A nanobody against an acyl carrier protein from Cystobacterineae

The surface we are looking at belongs to an acyl carrier protein from Cystobacterineae. The nanobody covers two helical stretches and the loops beside them, where a patch of greasy side chains is bordered by charged ones.

Here is the target: MTDGFFSGIARKLGFASEEKPHIIPDEAGLRAWLVQWLAKQIKVEPSQIDTAKRFDEYGLDSRVAVQVSGELEKIIERRLSPALLFEYPTIDELAKALAKDTAEQSDAVEA

And here is the starting nanobody: DVQLQASGGGSVQAGGSLRLSCVASQNISNILYLGWYRQVPGSQRERVALILVENIYYAGSVEGRFTISRDNAKNSIYLQMNNLKPEDSAVYYCRAAKDDEYWGQGTQVTVSS

Modelled complex:
């Protein structure tokens, strides 16, 4: 839909942060979810996931990128572009970017 | 399809406690996302508590007062609400996400001063 979408959450009526505190999962929680999700996709144990390995080295394609971005939208409660998986191509980088971007999306940004 | 049945709401004086329950029609042990939301008329629904895999998060307005938990043996999700305030009055909804997302029907909590 909107890409990188920030539908009403940027101003926030979809977020608790402006009228009430909202939940922002931290980098560790997002990393843990991505590990579980990827392990399920490629049918391995979560302990076998290397969070520093690129998604394309796991053979994941653009269809999977759309799928995971849709799941992440439920977690962070804002729209995401599937392009984020190409800009941040590992679990570590994606989790860090999502945790940071969520903190910046409504006037919580520092600069 | 997973059906969620929410219960445990009611009326209570400020400072009181309530425990909300949400019973799922199917096993929830493999569900990675479980949450409680609330909605006041005229406002959008907001998330107040979340279990994401093994991590638990709360909205700042309820942290220290509310506790989310799950009991996989009973296919249930709970929200223990202590030291309730009038601003906690809302309809509370449980949510589970797996391949699709599922919502409970809501249970009203009313806190009077």
């Amino acid at each position: 839909m909107t890409d990188g979408f920030f539908s009403g959450i940027a101003r926030k009526l979809g977020f608790a942060s402006e009228e009430k505190p909202h939940i922002i999962p931290d980098e560790a929680g997002l990393r843990a979810w991505l590990v579980q999700w990827l392990a399920k996709q490629i049918k391995v144990e979560p302990s076998q996931i290397d969070t520093a390995k690129r998604f394309d080295e796991y053979g994941l394609d653009s269809r999977v990128a759309v799928q995971v971005s849709g799941e992440l939208e439920k977690i962070i409660e804002r729209r995401l572009s599937p392009a984020l998986l190409f800009e941040y191509p590992t679990i570590d980088e994606l989790a860090k970017a999502l945790a940071k971007d969520t903190a910046e999306q409504s006037d919580a940004v520092e600069a | 399809d997973v059906q969620l049945q929410a219960s445990g709401g009611g009326s209570v004086q400020a400072g009181g406690s309530l425990r909300l329950s949400c019973v799922a029609s199917q096993n929830i042990s493999n569900i990675l996302y479980l949450g409680w939301y609330r909605q006041v008329p005229g406002s959008q629904r907001e998330r107040v508590a979340l279990i994401l895999v093994e991590n638990i998060y709360y909205a700042g307005s309820v942290e220290g007062r509310f506790t989310i938990s799950r009991d996989n043996a009973k296919n249930s999700i709970y929200l223990q609400m202590n030291n309730l305030k009038p601003e906690d009055s809302a309809v509370y909804y449980c949510r589970a996400a797996k391949d699709d997302e599922y919502w409970g029907q809501g249970t009203q909590v009313t806190v009077s001063s």

All the structures and binding effects I describe are computed, and none comes from a laboratory test. Numbering runs sequentially along each chain, with no antibody scheme. Every mutation is in the binder, and each step is made on the best design so far and compared with it.

We begin with p.Tyr58Phe in CDR2, where the tyrosine only grazes the target's Ile23. In simulations of the complex, the variant is predicted to bind about as favorably as the starting design, which we keep. Phenylalanine grazes the same residue, so the missing hydroxyl probably had little to do.

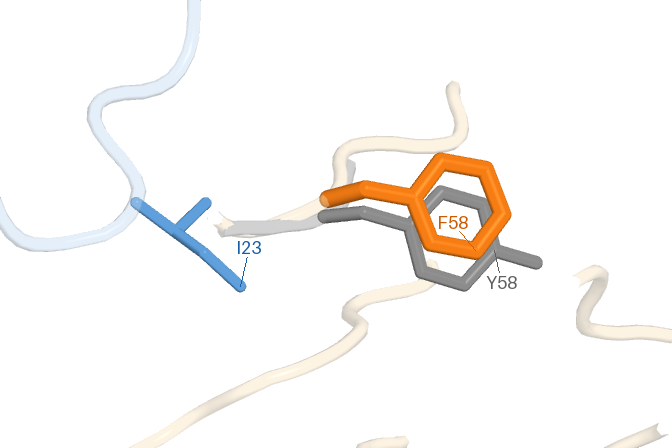
Here p.Tyr58Phe is shown near the target's Ile23, with the old side chain gray, the new one orange and target residues blue. Dashes in these pictures mark polar contacts in a single prediction; the description keeps to bonds found in a majority of the models.

Consider p.Ala59Trp, next door, where the alanine rests against the target's Pro21. Predicted affinity is sharply lowered, and the model cannot settle on a placement for the binder. Perhaps a spot that suits a methyl group has no room for an indole ring.

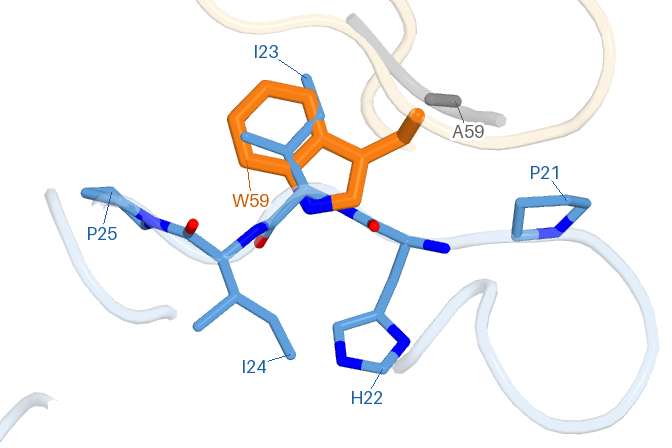
The p.Ala59Trp variant is laid onto the earlier pose, beside target residues Pro21 to Pro25.

Next come p.Leu52Gly and p.Glu101Asp. Leu52, in CDR2, lies against the target's Pro25, Trp33 and Ile75, while Glu101, in CDR3, just brushes its Lys74. When both mutations are introduced, predicted binding is greatly weakened, with no reliable pose. Stripping a side chain from that greasy patch is the likelier cause, though the pairing leaves this open.

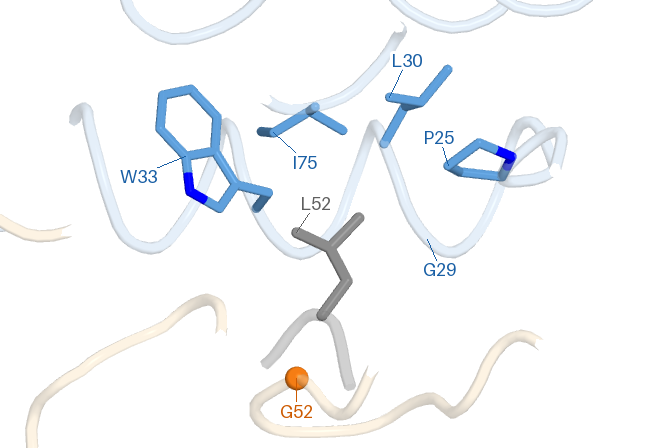
We see p.Leu52Gly laid onto the earlier pose, with the target's Pro25, Trp33 and Ile75.

Now p.Asp99Leu replaces a CDR3 aspartate that forms a salt bridge with the target's Lys40. In simulations, this variant is predicted to bind far less favorably. The leucine touches the target's Gln67, and its backbone hydrogen-bonds to Lys74, but the bridge is gone. A hydrocarbon seems a poor partner for this polar edge.

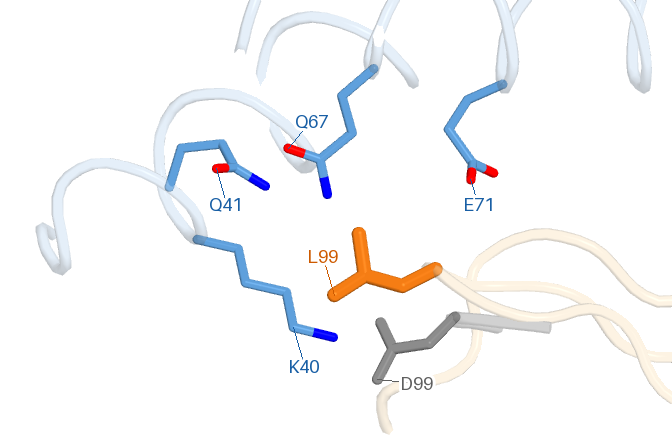
This view shows p.Asp99Leu with the target's Lys40, Gln67 and Glu71.

Take p.Leu52Ile with p.Glu101Leu, again changing the leucine on the greasy patch and the glutamate that skims the target's Lys74. Computed affinity falls steeply, and no trustworthy pose emerges. Isoleucine branches closer to the backbone and may fit badly, but the lost charge could also matter.

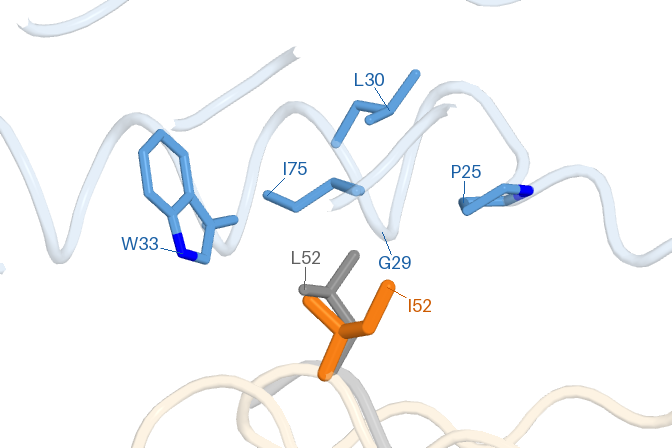
Here p.Leu52Ile is laid onto the earlier pose, among the target's Pro25, Trp33 and Ile75.

The following step combines p.Leu32Phe and p.Leu52Phe. Leu32, in CDR1, leans on the target's Trp33 and Gln36, and Leu52 meets that same tryptophan. With both introduced, modelled binding is much weaker and the binder's position is uncertain. Either ring, or both, may crowd the helix.

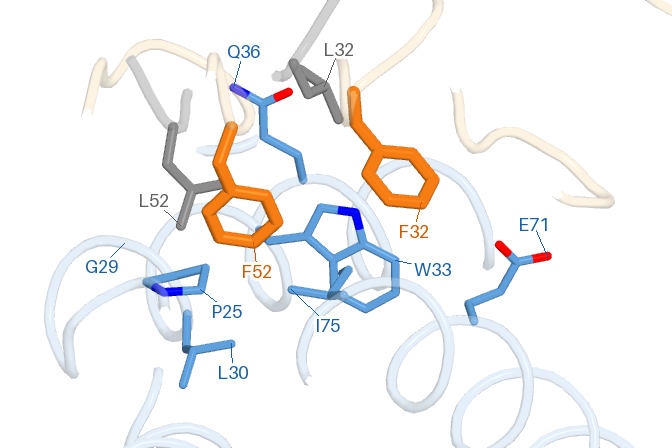
Both p.Leu32Phe and p.Leu52Phe appear with target residues including Pro25, Trp33, Gln36 and Ile75.

Then we have p.Leu32Gln and p.Tyr33Asp, at the leucine beside the target's Trp33 and Gln36 and the CDR1 tyrosine covering its Ile75. The variant is expected to bind far less favorably, and it has no dependable pose. Putting a charge against isoleucine could be costly, although we cannot separate that from the glutamine's effect.

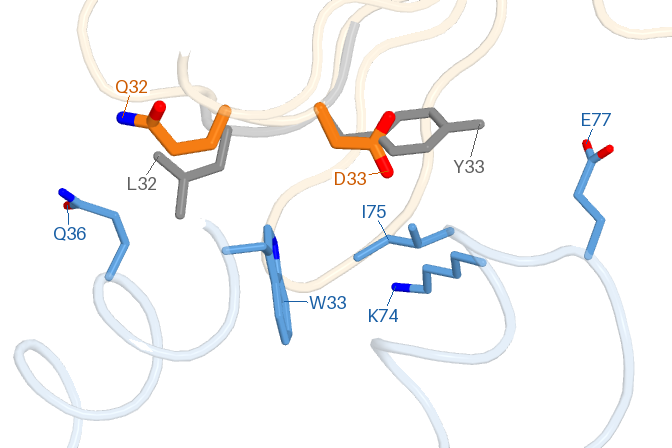
The pair p.Leu32Gln and p.Tyr33Asp is laid onto the earlier pose, near the target's Trp33, Gln36 and Ile75.

Consider p.Leu32Asn alone, at the same leucine that touches the target's Trp33 and Gln36. Predicted affinity is raised, and this becomes the best design so far. Asparagine keeps the contact with Gln36 and gives up Trp33. Meanwhile, the binder's Leu52 and Asn55 reach the target's Gly29, and Val53 reaches its Ala32. My inference is that a compact, neutral amide suits the neighboring glutamine and lets CDR2 settle closer.

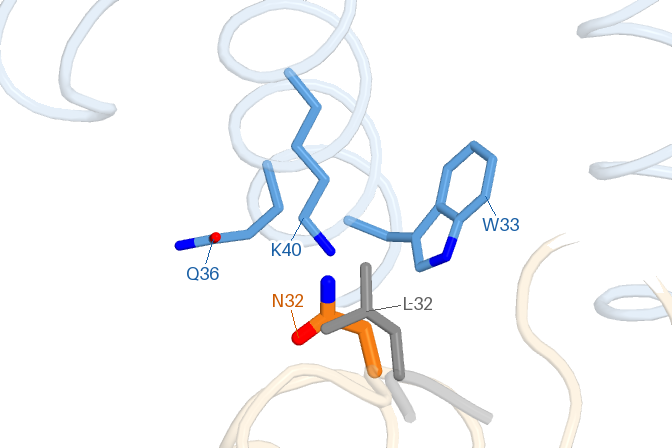
This view shows p.Leu32Asn with the target's Trp33, Gln36 and Lys40.

With Asn32 carried forward, we turn to p.Val53His. This CDR2 valine nestles against the target's Ala32, Trp33 and Gln36. When histidine is introduced, predicted binding is severely weakened, and the model finds no convincing arrangement. A larger, polar ring probably fits poorly so close to the helix.

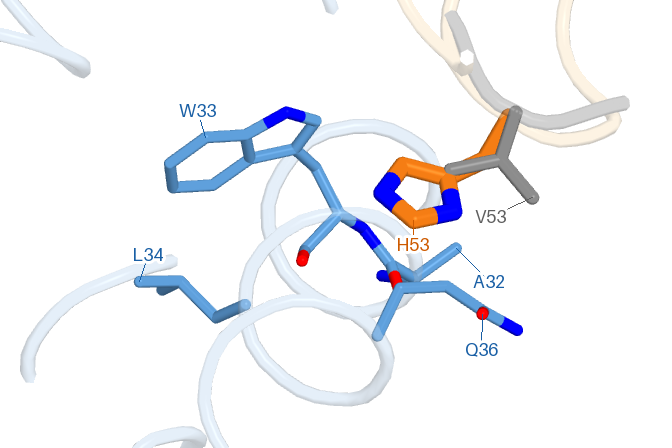
Here p.Val53His is laid onto the earlier pose, beside the target's Ala32, Trp33 and Gln36.

Next is p.Tyr57Phe in CDR2. The tyrosine lies along the target's Ile23, Pro25 and Asp26, and hydrogen-bonds to Asp26 and the backbone of Gly29. In simulations, the variant is predicted to bind far less favorably. Phenylalanine still touches all those residues, but the hydrogen bonds vanish, which points to the hydroxyl. Notice that the same chemical change made little difference at binder position 58, on the margin of the interface.

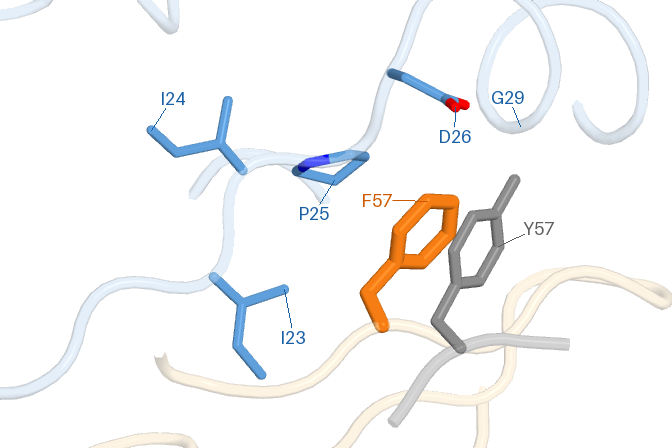
We see p.Tyr57Phe with the target's Ile23, Pro25, Asp26 and Gly29.

Now consider p.Leu52Trp with p.Asn55Thr. Both CDR2 residues touch the target's Gly29, and the leucine also meets Pro25, Trp33 and Ile75. Computed affinity drops heavily, and the pose is unresolved. Tryptophan may overfill the space, though threonine could share the blame.

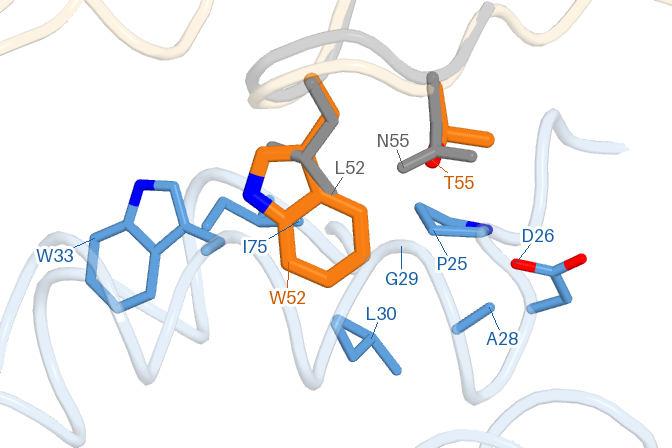
The pair p.Leu52Trp and p.Asn55Thr is laid onto the earlier pose, near the target's Pro25, Gly29, Trp33 and Ile75.

Staying in CDR2, p.Leu50Arg and p.Asn55Gln replace residues resting on the target's Ile23 and Gly29, respectively. Once they are introduced, predicted binding is greatly weakened. The arginine forms a salt bridge with the target's Asp26, and the glutamine touches Ala28 and Gly29, but the whole binder shifts. Its Arg47 leaves the target's Ile23 and its Asn32 leaves Gln36, while Tyr37 and Arg95 gain contacts around the target's Lys74 and Glu77. The new contacts apparently do not repay what is lost.

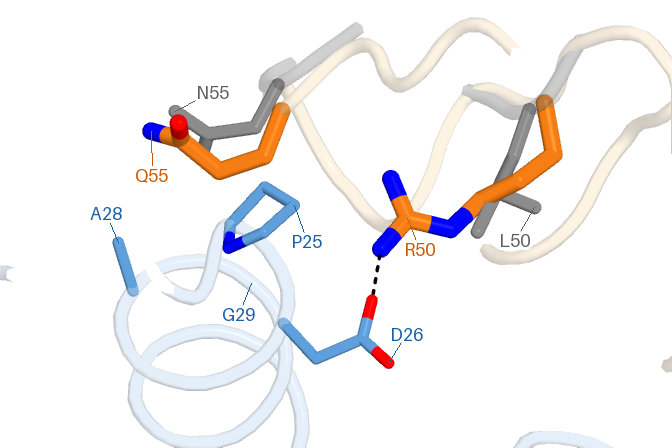
For p.Leu50Arg and p.Asn55Gln, the old binder is laid onto the new pose, near the target's Asp26, Ala28 and Gly29.

Back in CDR1, p.Asn30Phe changes a residue with no lasting hold on the target. The variant is expected to bind about as favorably as the best design so far, which stays in place. The phenylalanine finds no regular partner either, presumably because it lies outside the interface.

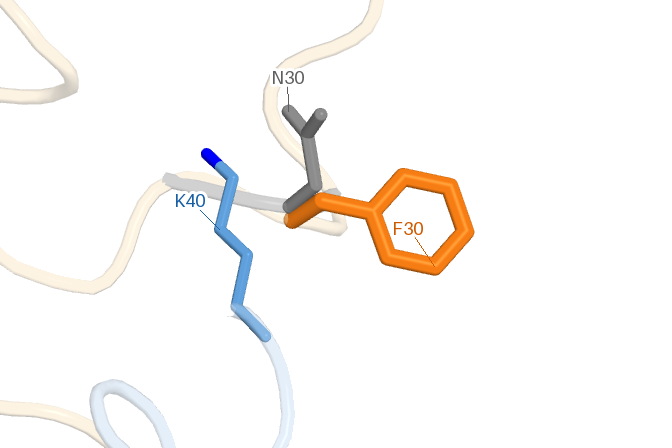
This view shows p.Asn30Phe and the target's Lys40.

Take p.Asn32Asp together with p.Val53Thr. The asparagine touches the target's Gln36, and the valine its Ala32, Trp33 and Gln36. Predicted affinity is markedly lowered. Aspartate only skims Trp33 and Gln36, threonine retains just Trp33, and the rest of CDR2 loses packing on the target's Gly29 and Asp26. Both replacements roughly preserve shape, so the added charge, the added hydroxyl or both may be responsible.

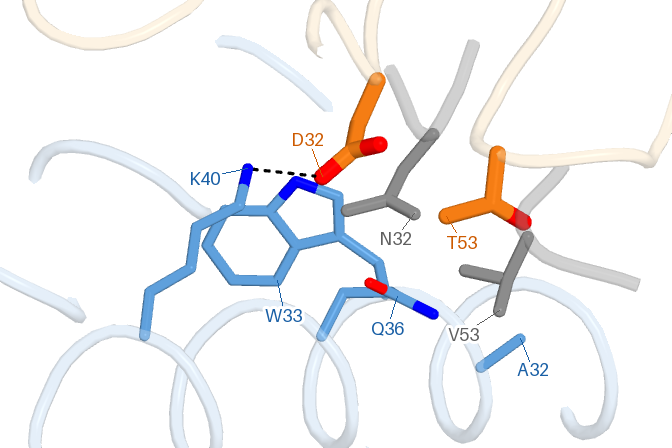
Both p.Asn32Asp and p.Val53Thr appear with the target's Ala32, Trp33, Gln36 and Lys40.

Now p.Val53Pro and p.Asn55Phe alter that same valine against the helix and the asparagine on the target's Gly29. When they are introduced, modelled binding is far weaker, with no credible placement. Proline may distort the loop, or phenylalanine may be too bulky for such a close approach.

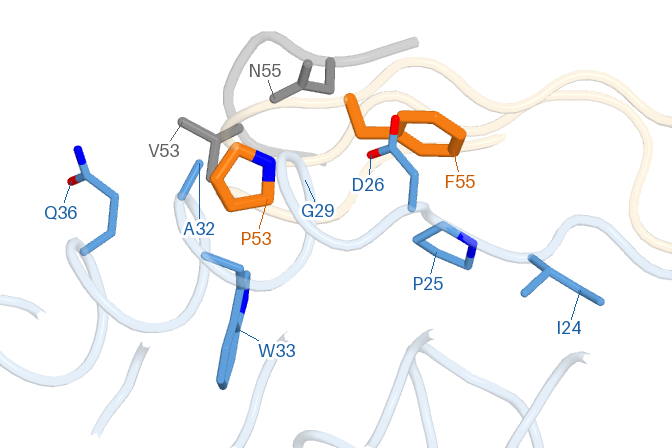
The pair p.Val53Pro and p.Asn55Phe is laid onto the earlier pose, near the target's Gly29, Ala32, Trp33 and Gln36.

We come to p.Tyr33His with p.Asp99Glu. The tyrosine covers the target's Ile75, while the aspartate, in the current design, no longer bridges to Lys40 and only brushes Glu71 and Lys74. In simulations, this variant is predicted to bind more favorably, and we keep both mutations. Histidine touches the target's Lys74 as well as Ile75. Glutamate restores the Lys40 salt bridge, meets Gln67 and hydrogen-bonds through its backbone to Lys74, although it sits near the like-charged Glu71. The binder's Arg95 and Glu101 also engage Lys74, while Tyr57 loses its bond to the Gly29 backbone. Glutamate's longer reach plausibly helps, but neither mutation is tested alone.

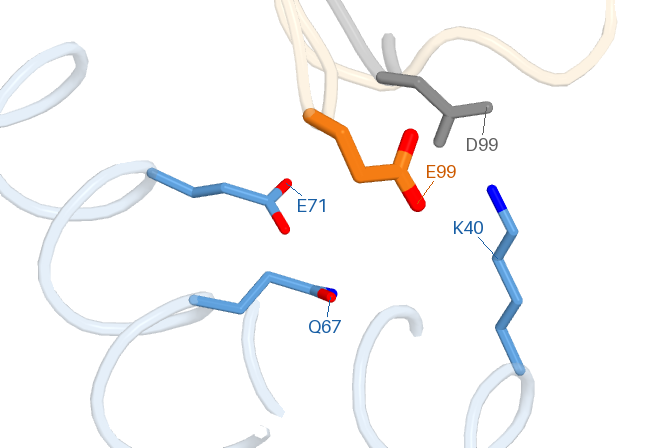
Here p.Asp99Glu is shown with the target's Lys40, Gln67 and Glu71.

That gives us the best design overall, carrying p.Leu32Asn, p.Tyr33His and p.Asp99Glu. It is predicted to bind far better than the starting nanobody, and the model is confident about its interface.

Its sequence is: DVQLQASGGGSVQAGGSLRLSCVASQNISNINHLGWYRQVPGSQRERVALILVENIYYAGSVEGRFTISRDNAKNSIYLQMNNLKPEDSAVYYCRAAKEDEYWGQGTQVTVSS

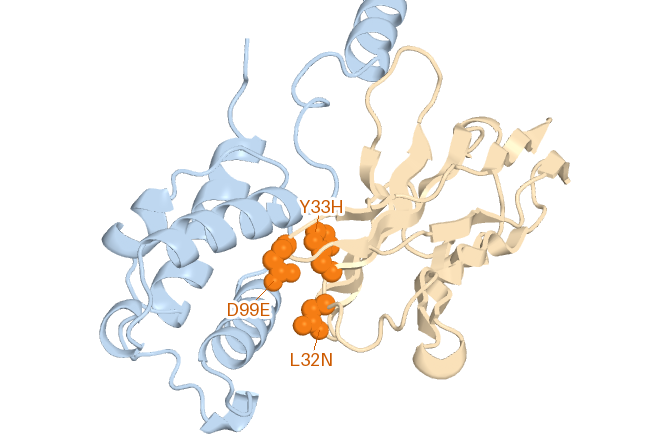
The final complex shows the target in pale blue, the binder in pale orange and the changed side chains as orange spheres.

So what does this target want? At the center, the predictions favor modest hydrophobic side chains: the binder's Leu52 against the target's Pro25, Trp33 and Ile75, Val53 against Ala32 and Trp33, and Leu50 on Ile23. Every variant changing these fares much worse in the model, though only position 53 is tested alone. The same caution applies to keeping the small Asn55 beside the target's Gly29.

Around that center, the predictions favor well-placed polar groups. These are a tyrosine at binder position 57 with its hydroxyl on the target's Asp26, a neutral asparagine at 32 beside Gln36, and an acid at 99 that reaches Lys40, with the glutamate there accompanied by histidine at 33 over Lys74 and Ile75. The framework's Tyr37 and Arg47 hold the target's Glu77 in both the starting and final models, but are never varied. Binder positions 30 and 58 tolerate phenylalanine without gain. What the predictions advise against is bulk at 53 or 59, a greasy residue at 99, and losing the hydroxyl at 57.